The target is a DNA-binding response regulator of the LytR/AlgR family, from Actinomycetes.

Target sequence: MAGAPPADAEPRRPKVASTGSPGATDPAAEPEAAAAEDETIPVELAGVTRFITRSQVRYAEAQGDYARLHTEAGSHLVRIPLTALQERWASAGFVRIHRSTLVSLAHIREVRTERGRVSVVLKDAELQVSRRQGRELRARLLGAAPPATS

Starting binder, a 73-residue minibinder: QPREILYEASDPETGFLARAERLPGPGPYAWALWVRDGDREVILLGVSEREADRAVAEFRRYVEAVIRARRAR

Predicted starting complex, target first:
């Protein structure tokens, strides 16, 4: 007699059926291309030179002739003007959202609009978007210029 | 790759609208969940198509709870 079927193994709705495993184990040919495109930036933290990668940078803020790069580990001041970073990182999905702010599209988690004012939310920050750039940003994130309503 | 609506709900009396959609490529995001409530709108963005079913299911539960709460007033 088959024992109790695994009745306690009733199918669960995939609440968190995210399996990061496909990206973690299989693309053996996922090689140099990603590494070659992900710039390494030397920074100082507590007197020690450390390296961060461009993909870790969530946003950057202008600070005079410097830019402050924000990552999960904190912020780092680099002697590179924001305009130069904007040009250098345009192909990597960084967009100027305000005169003093450059943001990584890949790190935006939410877009909020309230009374015509647009902001973007990253893991630990909410950044204002200029009115002119709000429409363009929304189109970039959602994949197209807004279609005619239908 | 085309845009596809995965879930949509509304409460017309309060002007509440909610939608989950698959986004067209190319881009860093595969799907979006958005809520409009009067003059406020929030869009949540997701990168992994494998997580879409979970995210939509959680979103649906949230939206249905909001609508239920508003109708209970």
């Amino acid at each position: 007699m088959a024992g109790a079927p695994p009745a306690d193994a009733e199918p669960r709705r995939p609440k968190v059926a995210s399996t990061g495993s496909p990206g973690a184990t299989d693309p053996a040919a996922e090689p140099e291309a990603a590494a070659a495109e992900d710039e390494t930036i030397p920074v100082e933290l507590a007197g020690v030179t450390r390296f961060i990668t461009r993909s870790q940078v969530r946003y950057a803020e202008a600070q005079g002739d410097y830019a402050r790069l924000h990552t999960e580990a904190g912020s780092h001041l680099v002697r590179i003007p924001l305009t130069a970073l904007q040009e250098r990182w345009a192909s990597a999905g960084f967009v100027r959202i305000h005169r003093s702010t450059l943001v990584s599209l890949a790190h935006i988690r939410e877009v909020r609009t309230e009374r015509g004012r647009v902001s973007v939310v990253l893991k630990d920050a909410e950044l204002q978007v200029s009115r002119r750039q709000g429409r363009e940003l929304r189109a970039r994130l959602l994949g197209a210029a807004p279609p005619a309503t239908s | 790759q085309p845009r596809e609506i995965l879930y949509e709900a509304s409460d017309p009396e309060t002007g509440f609208l909610a939608r989950a959609e698959r986004l067209p490529g190319p881009g860093p995001y595969a799907w979006a969940l958005w809520v409009r409530d009067g003059d406020r709108e929030v869009i949540l963005l997701g990168v992994s198509e494998r997580e879409a079913d979970r995210a939509v299911a959680e979103f649906r539960r949230y939206v249905e709870a909001v609508i239920r709460a508003r109708r209970a007033r």

All structures and effects on binding described here come from computational prediction, and none is measured.

The first step is E41Y, which is predicted to reduce binding relative to the starting design, the initial reference. Binder E41 lies in strand 4, where it pairs backbone to backbone with target T113 and forms a salt bridge with target R138. The tyrosine variant has no reliable docked position. Tyrosine could in principle keep the backbone pairing, so the loss of the negative charge facing R138 is the likelier cause.

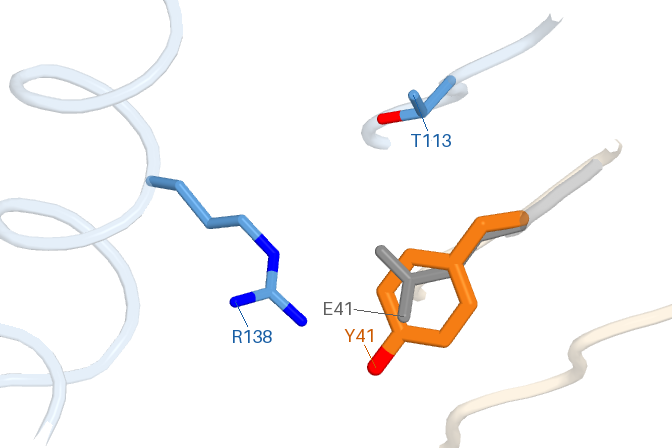
E41Y overlaid on the reference pose near target T113 and R138, with the old side chain gray, the new one orange and target residues blue. Throughout, dashed lines are the polar contacts of just the one model drawn; the text follows the consensus of the predictions, so the two can differ.

The next change is R40Y+E41Y, and the computed verdict is destabilizing for binding. In the reference, binder R40 rests against target E114 and forms a salt bridge with it, so this pair removes complementary charges from adjacent strand positions. Again the binder cannot be placed with confidence. Since E41Y does that alone, the step says little about R40 itself.

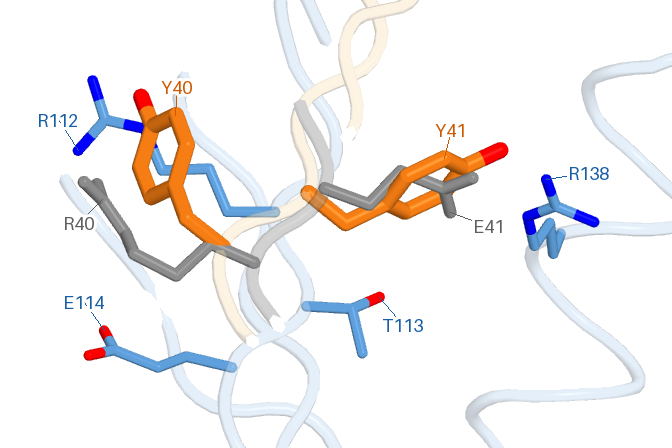
R40Y+E41Y overlaid on the reference pose, with target R112, T113, E114 and R138.

The F16Y+V47D variant is predicted to associate with the target more readily than the reference. Neither binder position, 16 in strand 2 or 47 in a loop, holds a steady contact with the target before or after. The pose shifts, bringing binder P28 against target A106 and binder I43 against target V111. The effect appears indirect, and neither change can be credited separately. Both are carried forward in the new reference.

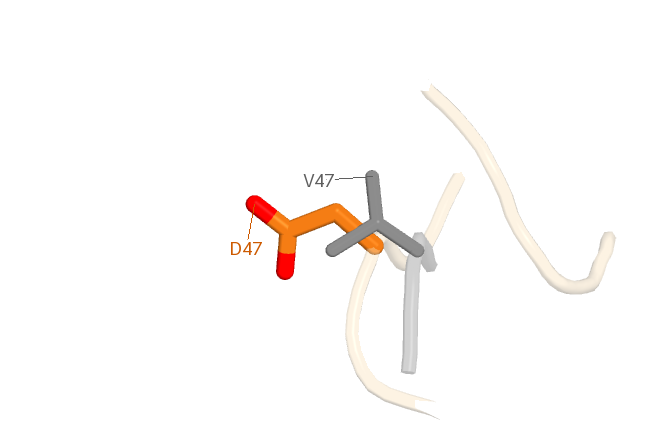
V47D in close-up, with no target residue near enough to draw.

Upon D39P, the complex is expected to form less readily. Binder D39 sits in the loop leading into strand 4 and makes a backbone hydrogen bond with target R115. With proline the pose shifts, and the residue only grazes target T113, E114 and R115. Proline has no amide hydrogen and restricts backbone geometry, which probably makes it a poor fit at this end of the strand pairing.

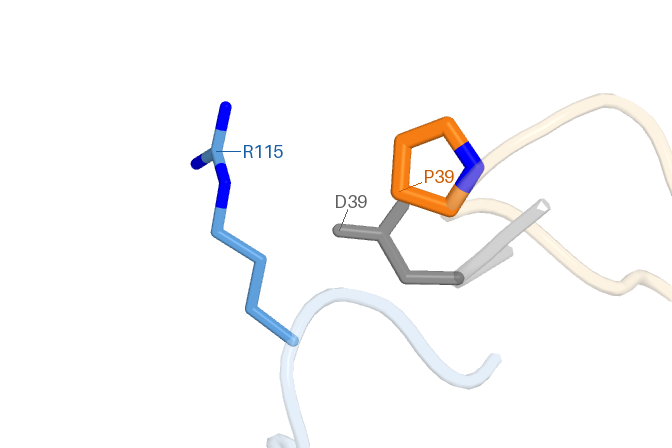
D39P beside target R115.

Following E41N, predicted binding is greatly reduced. The reference's contacts from binder E41 to target T113 and R138 give way to a complex with no dependable pose. Asparagine is small and polar, so the bulk of tyrosine is unlikely to be the whole explanation for the earlier result. Both replacements lack a carboxylate to pair with R138.

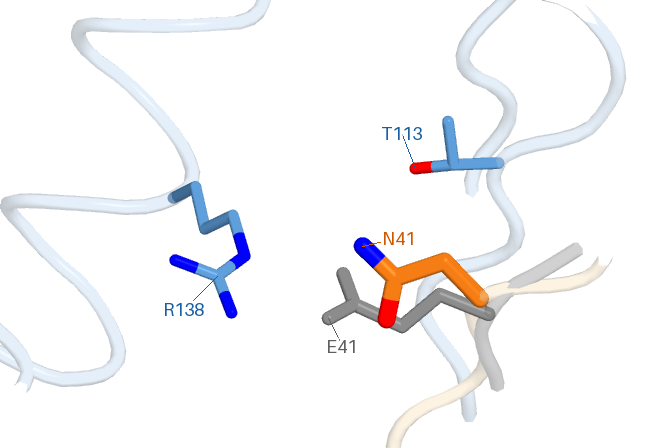
E41N overlaid on the reference pose, with target T113 and R138.

For E41N+V42E, the computed verdict is strongly destabilizing. Binder V42 only brushes target E110, V111 and R112 in the reference, and the variant again has no well-defined placement. An acid one position along does not make up for E41, plausibly because neighboring side chains in a strand point to opposite faces of the sheet.

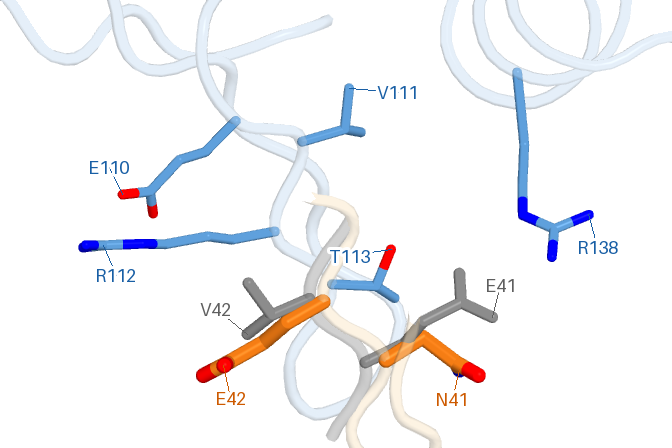
E41N+V42E overlaid on the reference pose, with target E110, V111, R112, T113 and R138.

The R19K+E41Y variant is modelled as associating less readily than the reference. Binder R19, in strand 2, has only a glancing contact with target P146, and lysine has no steady one. The binder adopts a different pose, in which Y41 just reaches target I108 and the links to T113 and R138 are gone. The conservative change at 19 does not rescue E41Y.

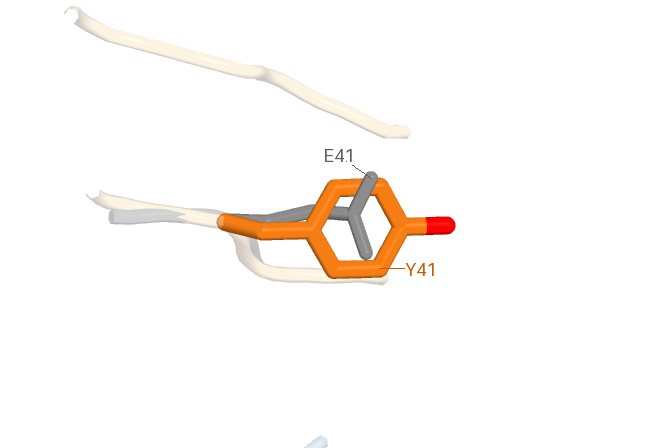
E41Y with the old binder laid onto the new pose, and no target residue near enough to draw.

Upon R3D, the complex is predicted to form less readily. Binder R3, in the N-terminal loop, hydrogen bonds to the backbone of target L142 and A144, at and just past the end of a helix. Aspartate makes no lasting contact, the pose shifts, and packing is lost from binder P28 and Y29 to target A106 and from binder I43 to target V111. Exposed carbonyls at a helix's C-terminal end suit a long, positive hydrogen bond donor, which may explain why a short acid fares worse.

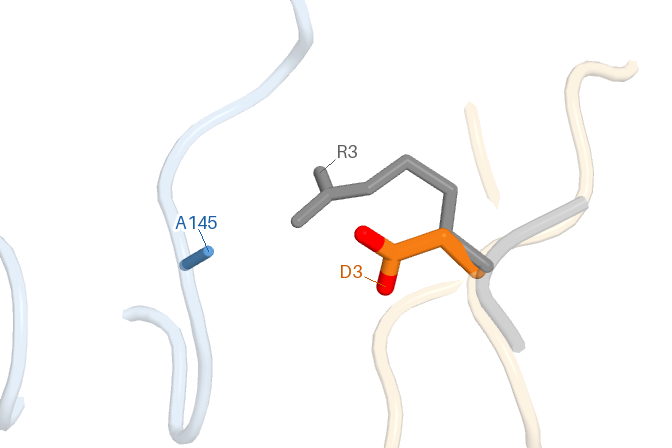
R3D with the old binder laid onto the new pose, beside target A145.

Following P28K, binding is expected to weaken. Binder P28 sits in a loop and lies against target L105 and A106. In the shifted pose, lysine keeps A106 but loses L105. A long, charged side chain seems less suited to this small nonpolar patch than a compact ring.

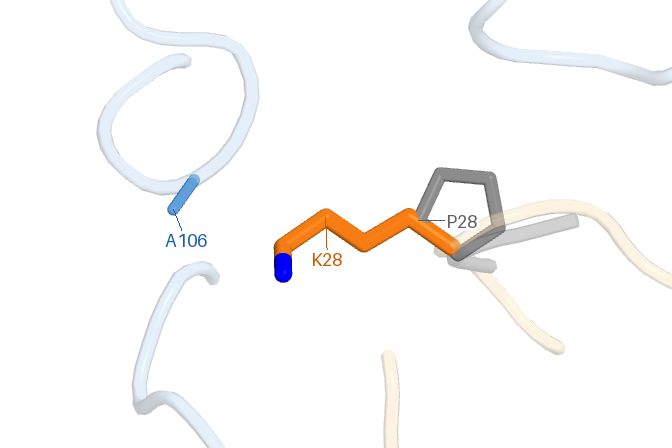
P28K with the old binder laid onto the new pose, beside target A106.

The change W34Y+L45F is computed to be destabilizing for binding. Binder W34, in strand 3, gives up a faint contact with target R138. In strand 4, L45 packs against target I108 and L141, whereas phenylalanine keeps the backbone bond to target R109 but meets V111, L141 and L142. The pose shifts, and the binder loses the P28 contact with target A106, the I43 contact with target V111 and the D39 backbone bond to target R115. The larger ring may push the paired strands out of their preferred fit, though its effect cannot be separated from that of W34Y.

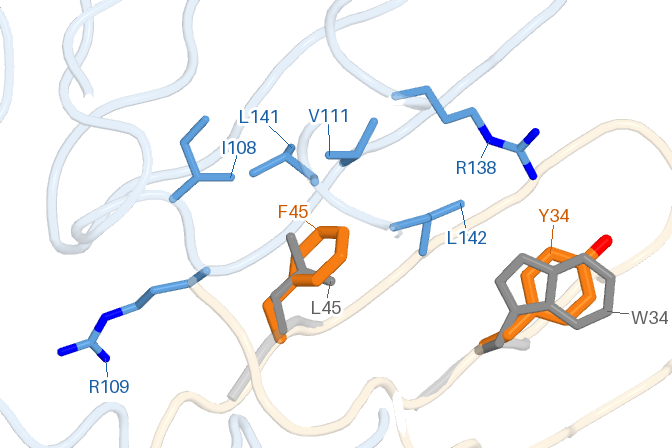
W34Y+L45F with the old binder laid onto the new pose, among target I108, R109, V111, R138, L141 and L142.

The R40T variant is predicted to associate less readily than the reference. Here binder position 40 changes alone, losing its packing and salt bridge with target E114, and threonine makes only marginal contact with target T113 and E114. The shifted pose brings binder Y62 against target R13 and P14, without making up the difference. Threonine is well suited to strands, so the missing reach and positive charge are the likely cost.

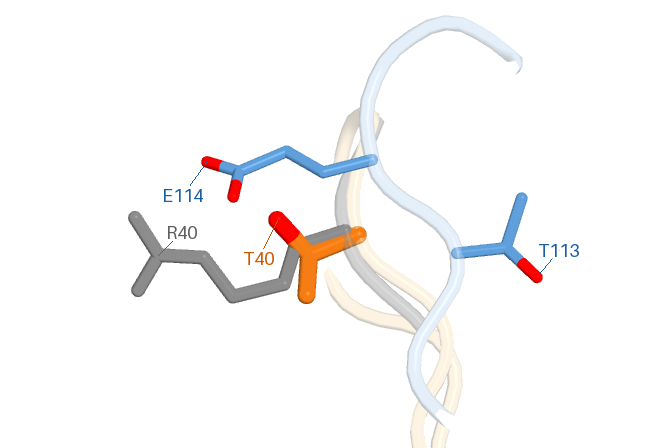
R40T with the old binder laid onto the new pose, beside target T113 and E114.

Upon P28V, the complex is expected to form about as readily, and the reference stays. Valine keeps the contacts with both target L105 and A106, while a pose shift brings binder Y62 against target P11. Taken with P28K, this suggests that the position needs a compact nonpolar side chain more than it needs proline specifically.

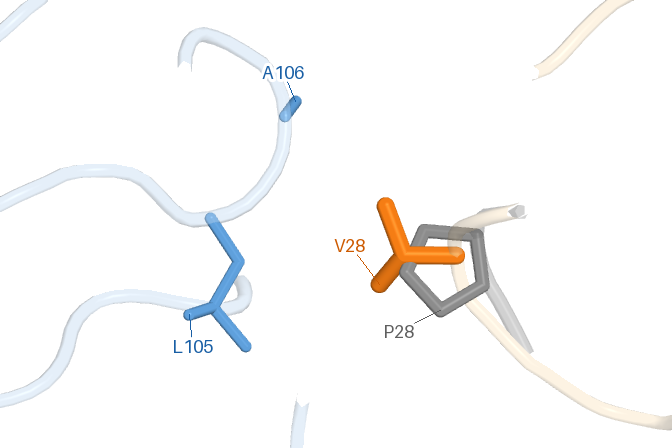
P28V with the old binder laid onto the new pose, beside target L105 and A106.

Following I43F, predicted binding is reduced. Binder I43, in the middle of strand 4, bonds to the backbone of target V111 and packs against V111 and L142. Phenylalanine retains all of this and also reaches target R138. The pose shifts, however, bringing binder Y62 to target P11 and placing binder R40 near the like charge of target R112. That repulsion or the ring's bulk may outweigh the added packing, but the contacts do not settle it.

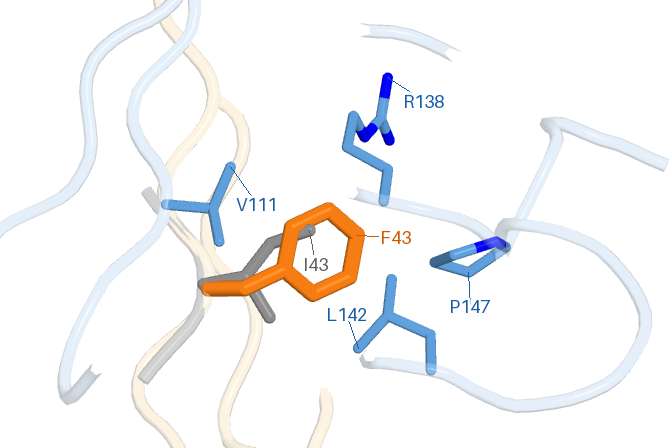
I43F with the old binder laid onto the new pose, among target V111, R138, L142 and P147.

For E21Y, the computed verdict is stabilizing. Binder E21, in strand 2, has no steady partner on the target, whereas tyrosine packs against target L142. The pose shifts so that binder R3 also lies against L142. An aromatic ring probably helps by covering this leucine from a position where a charged side chain made no lasting contact. The change joins F16Y+V47D in the reference.

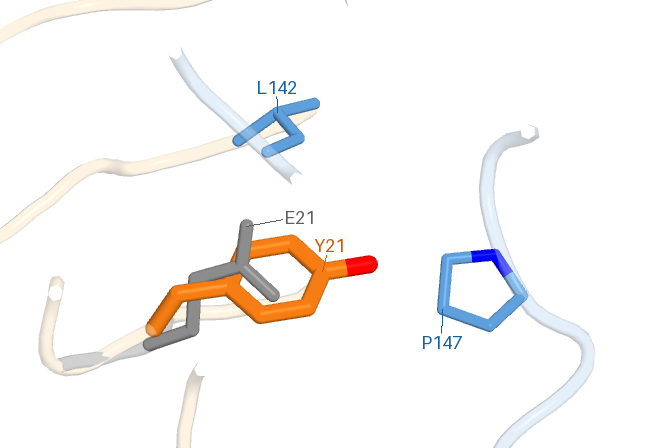
E21Y with the old binder laid onto the new pose, beside target L142 and P147.

The Y62F variant is predicted to associate far more readily than the reference. Y62, on the binder's helix, only skims target P6, while phenylalanine packs against target P5, A9, E10 and P11. Removing the hydroxyl plausibly lets this proline-rich N-terminal stretch settle over a fully nonpolar ring. Binder R40 gains a salt bridge with target E10, and binder R3 gains hydrogen bonds to the backbone of target R140 and L141. Binder Y29 loses its packing on target A106 and its bond to the backbone of target I108. Y62F is carried forward.

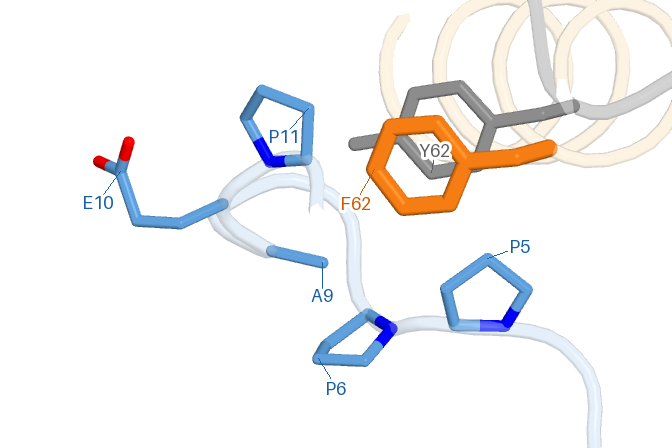
Y62F among target P5, P6, A9, E10 and P11.

Upon R61K, the complex is modelled as forming about as readily, so the reference is unchanged. Neither arginine nor lysine at this binder helix position makes steady contact with the target, and the charge is preserved. The bond from binder R3 to the backbone of target L141 disappears with little apparent cost.

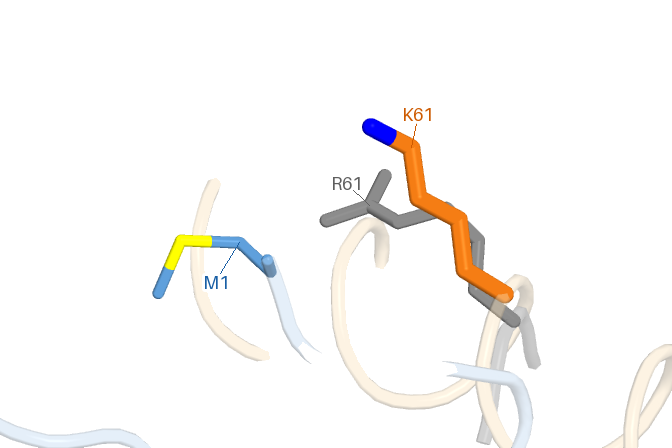
R61K near target M1.

Following E51N, binding is predicted to fall sharply. E51, on the binder's helix, packs against target V16, and asparagine loses that contact. The pose shifts, costing binder R3 its bonds to target R140 and L141, and binder W34 its packing on target L142. Binder Y29 regains its bond to target I108 and binder I43 meets target R138, without compensating. Asparagine is shorter, uncharged and less favorable in a helix, any of which could contribute, and the lost V16 contact alone hardly explains so large a drop.

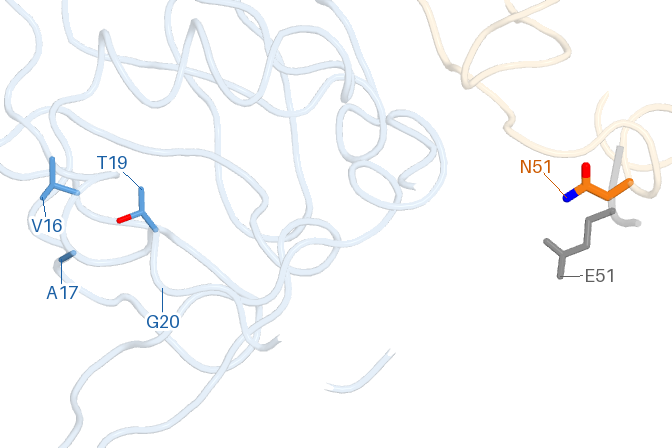
E51N beside target V16, A17, T19 and G20.

The change R19H+E41K is computed to be strongly destabilizing. Binder R19 loses its light touch on target P146 and P147. Binder E41 gives up its backbone bond to target T113 and its packing and salt bridge with target R138. The binder takes a different pose, in which neither new residue has a steady contact. Lysine would face R138 with a like charge, which fits the other results at position 41, although a contribution from R19H cannot be excluded.

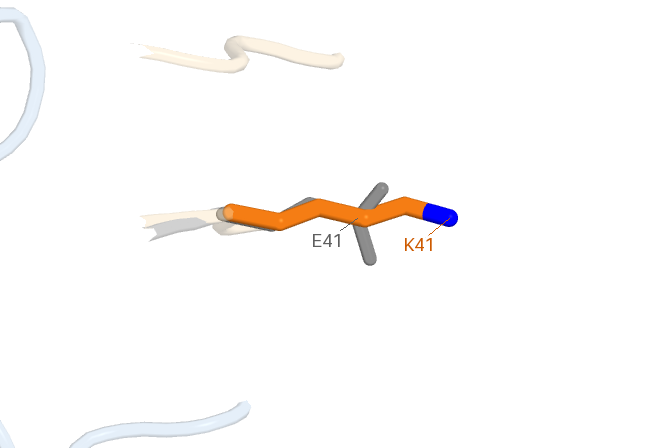
E41K with the old binder laid onto the new pose, and no target residue near enough to draw.

The best design overall carries F16Y+E21Y+V47D+Y62F. It is predicted to bind far better than the starting design, with a confidently modelled interface.

Final binder: QPREILYEASDPETGYLARAYRLPGPGPYAWALWVRDGDREVILLGDSEREADRAVAEFRRFVEAVIRARRAR

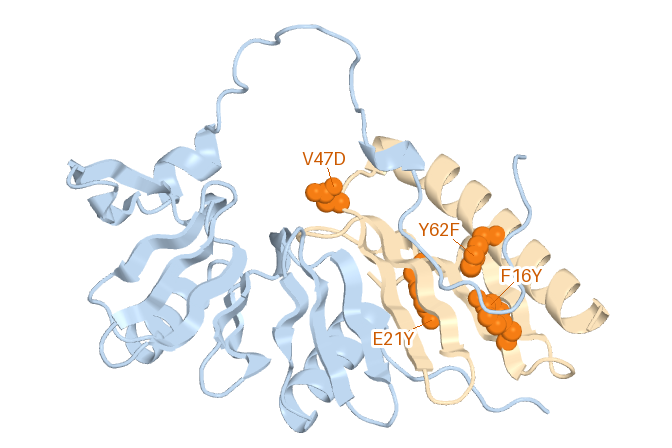
The whole final complex, with the target pale blue, the binder pale orange and the side chains that differ from the start as orange spheres.

For this target, the predictions favor a binder that pairs along the target's exposed strand, with backbone bonds from binder positions 39, 41, 43 and 45 to target R115, T113, V111 and R109. Complementary charges support that pairing: glutamate at binder position 41 for target R138, and arginine at 40 for target E114 and E10. Every variant lacking E41 fares worse. Proline at 39 is also disfavored, as is phenylalanine at 43 and, when combined with W34Y, at 45, so the aliphatic I43 and L45 are the safer choices.

Around the strand, the predictions favor tyrosine at binder position 21 to cover target L142, and arginine over aspartate at 3 to meet the backbone at the end of that helix. Binder position 28 suits proline or valine against target L105 and A106, while lysine is best avoided. On the binder's helix, phenylalanine at 62 and glutamate at 51 are preferred for engaging the target's N-terminal region, from P5 to V16. Much of that region is loop and may be flexible, so these modelled contacts deserve particular caution.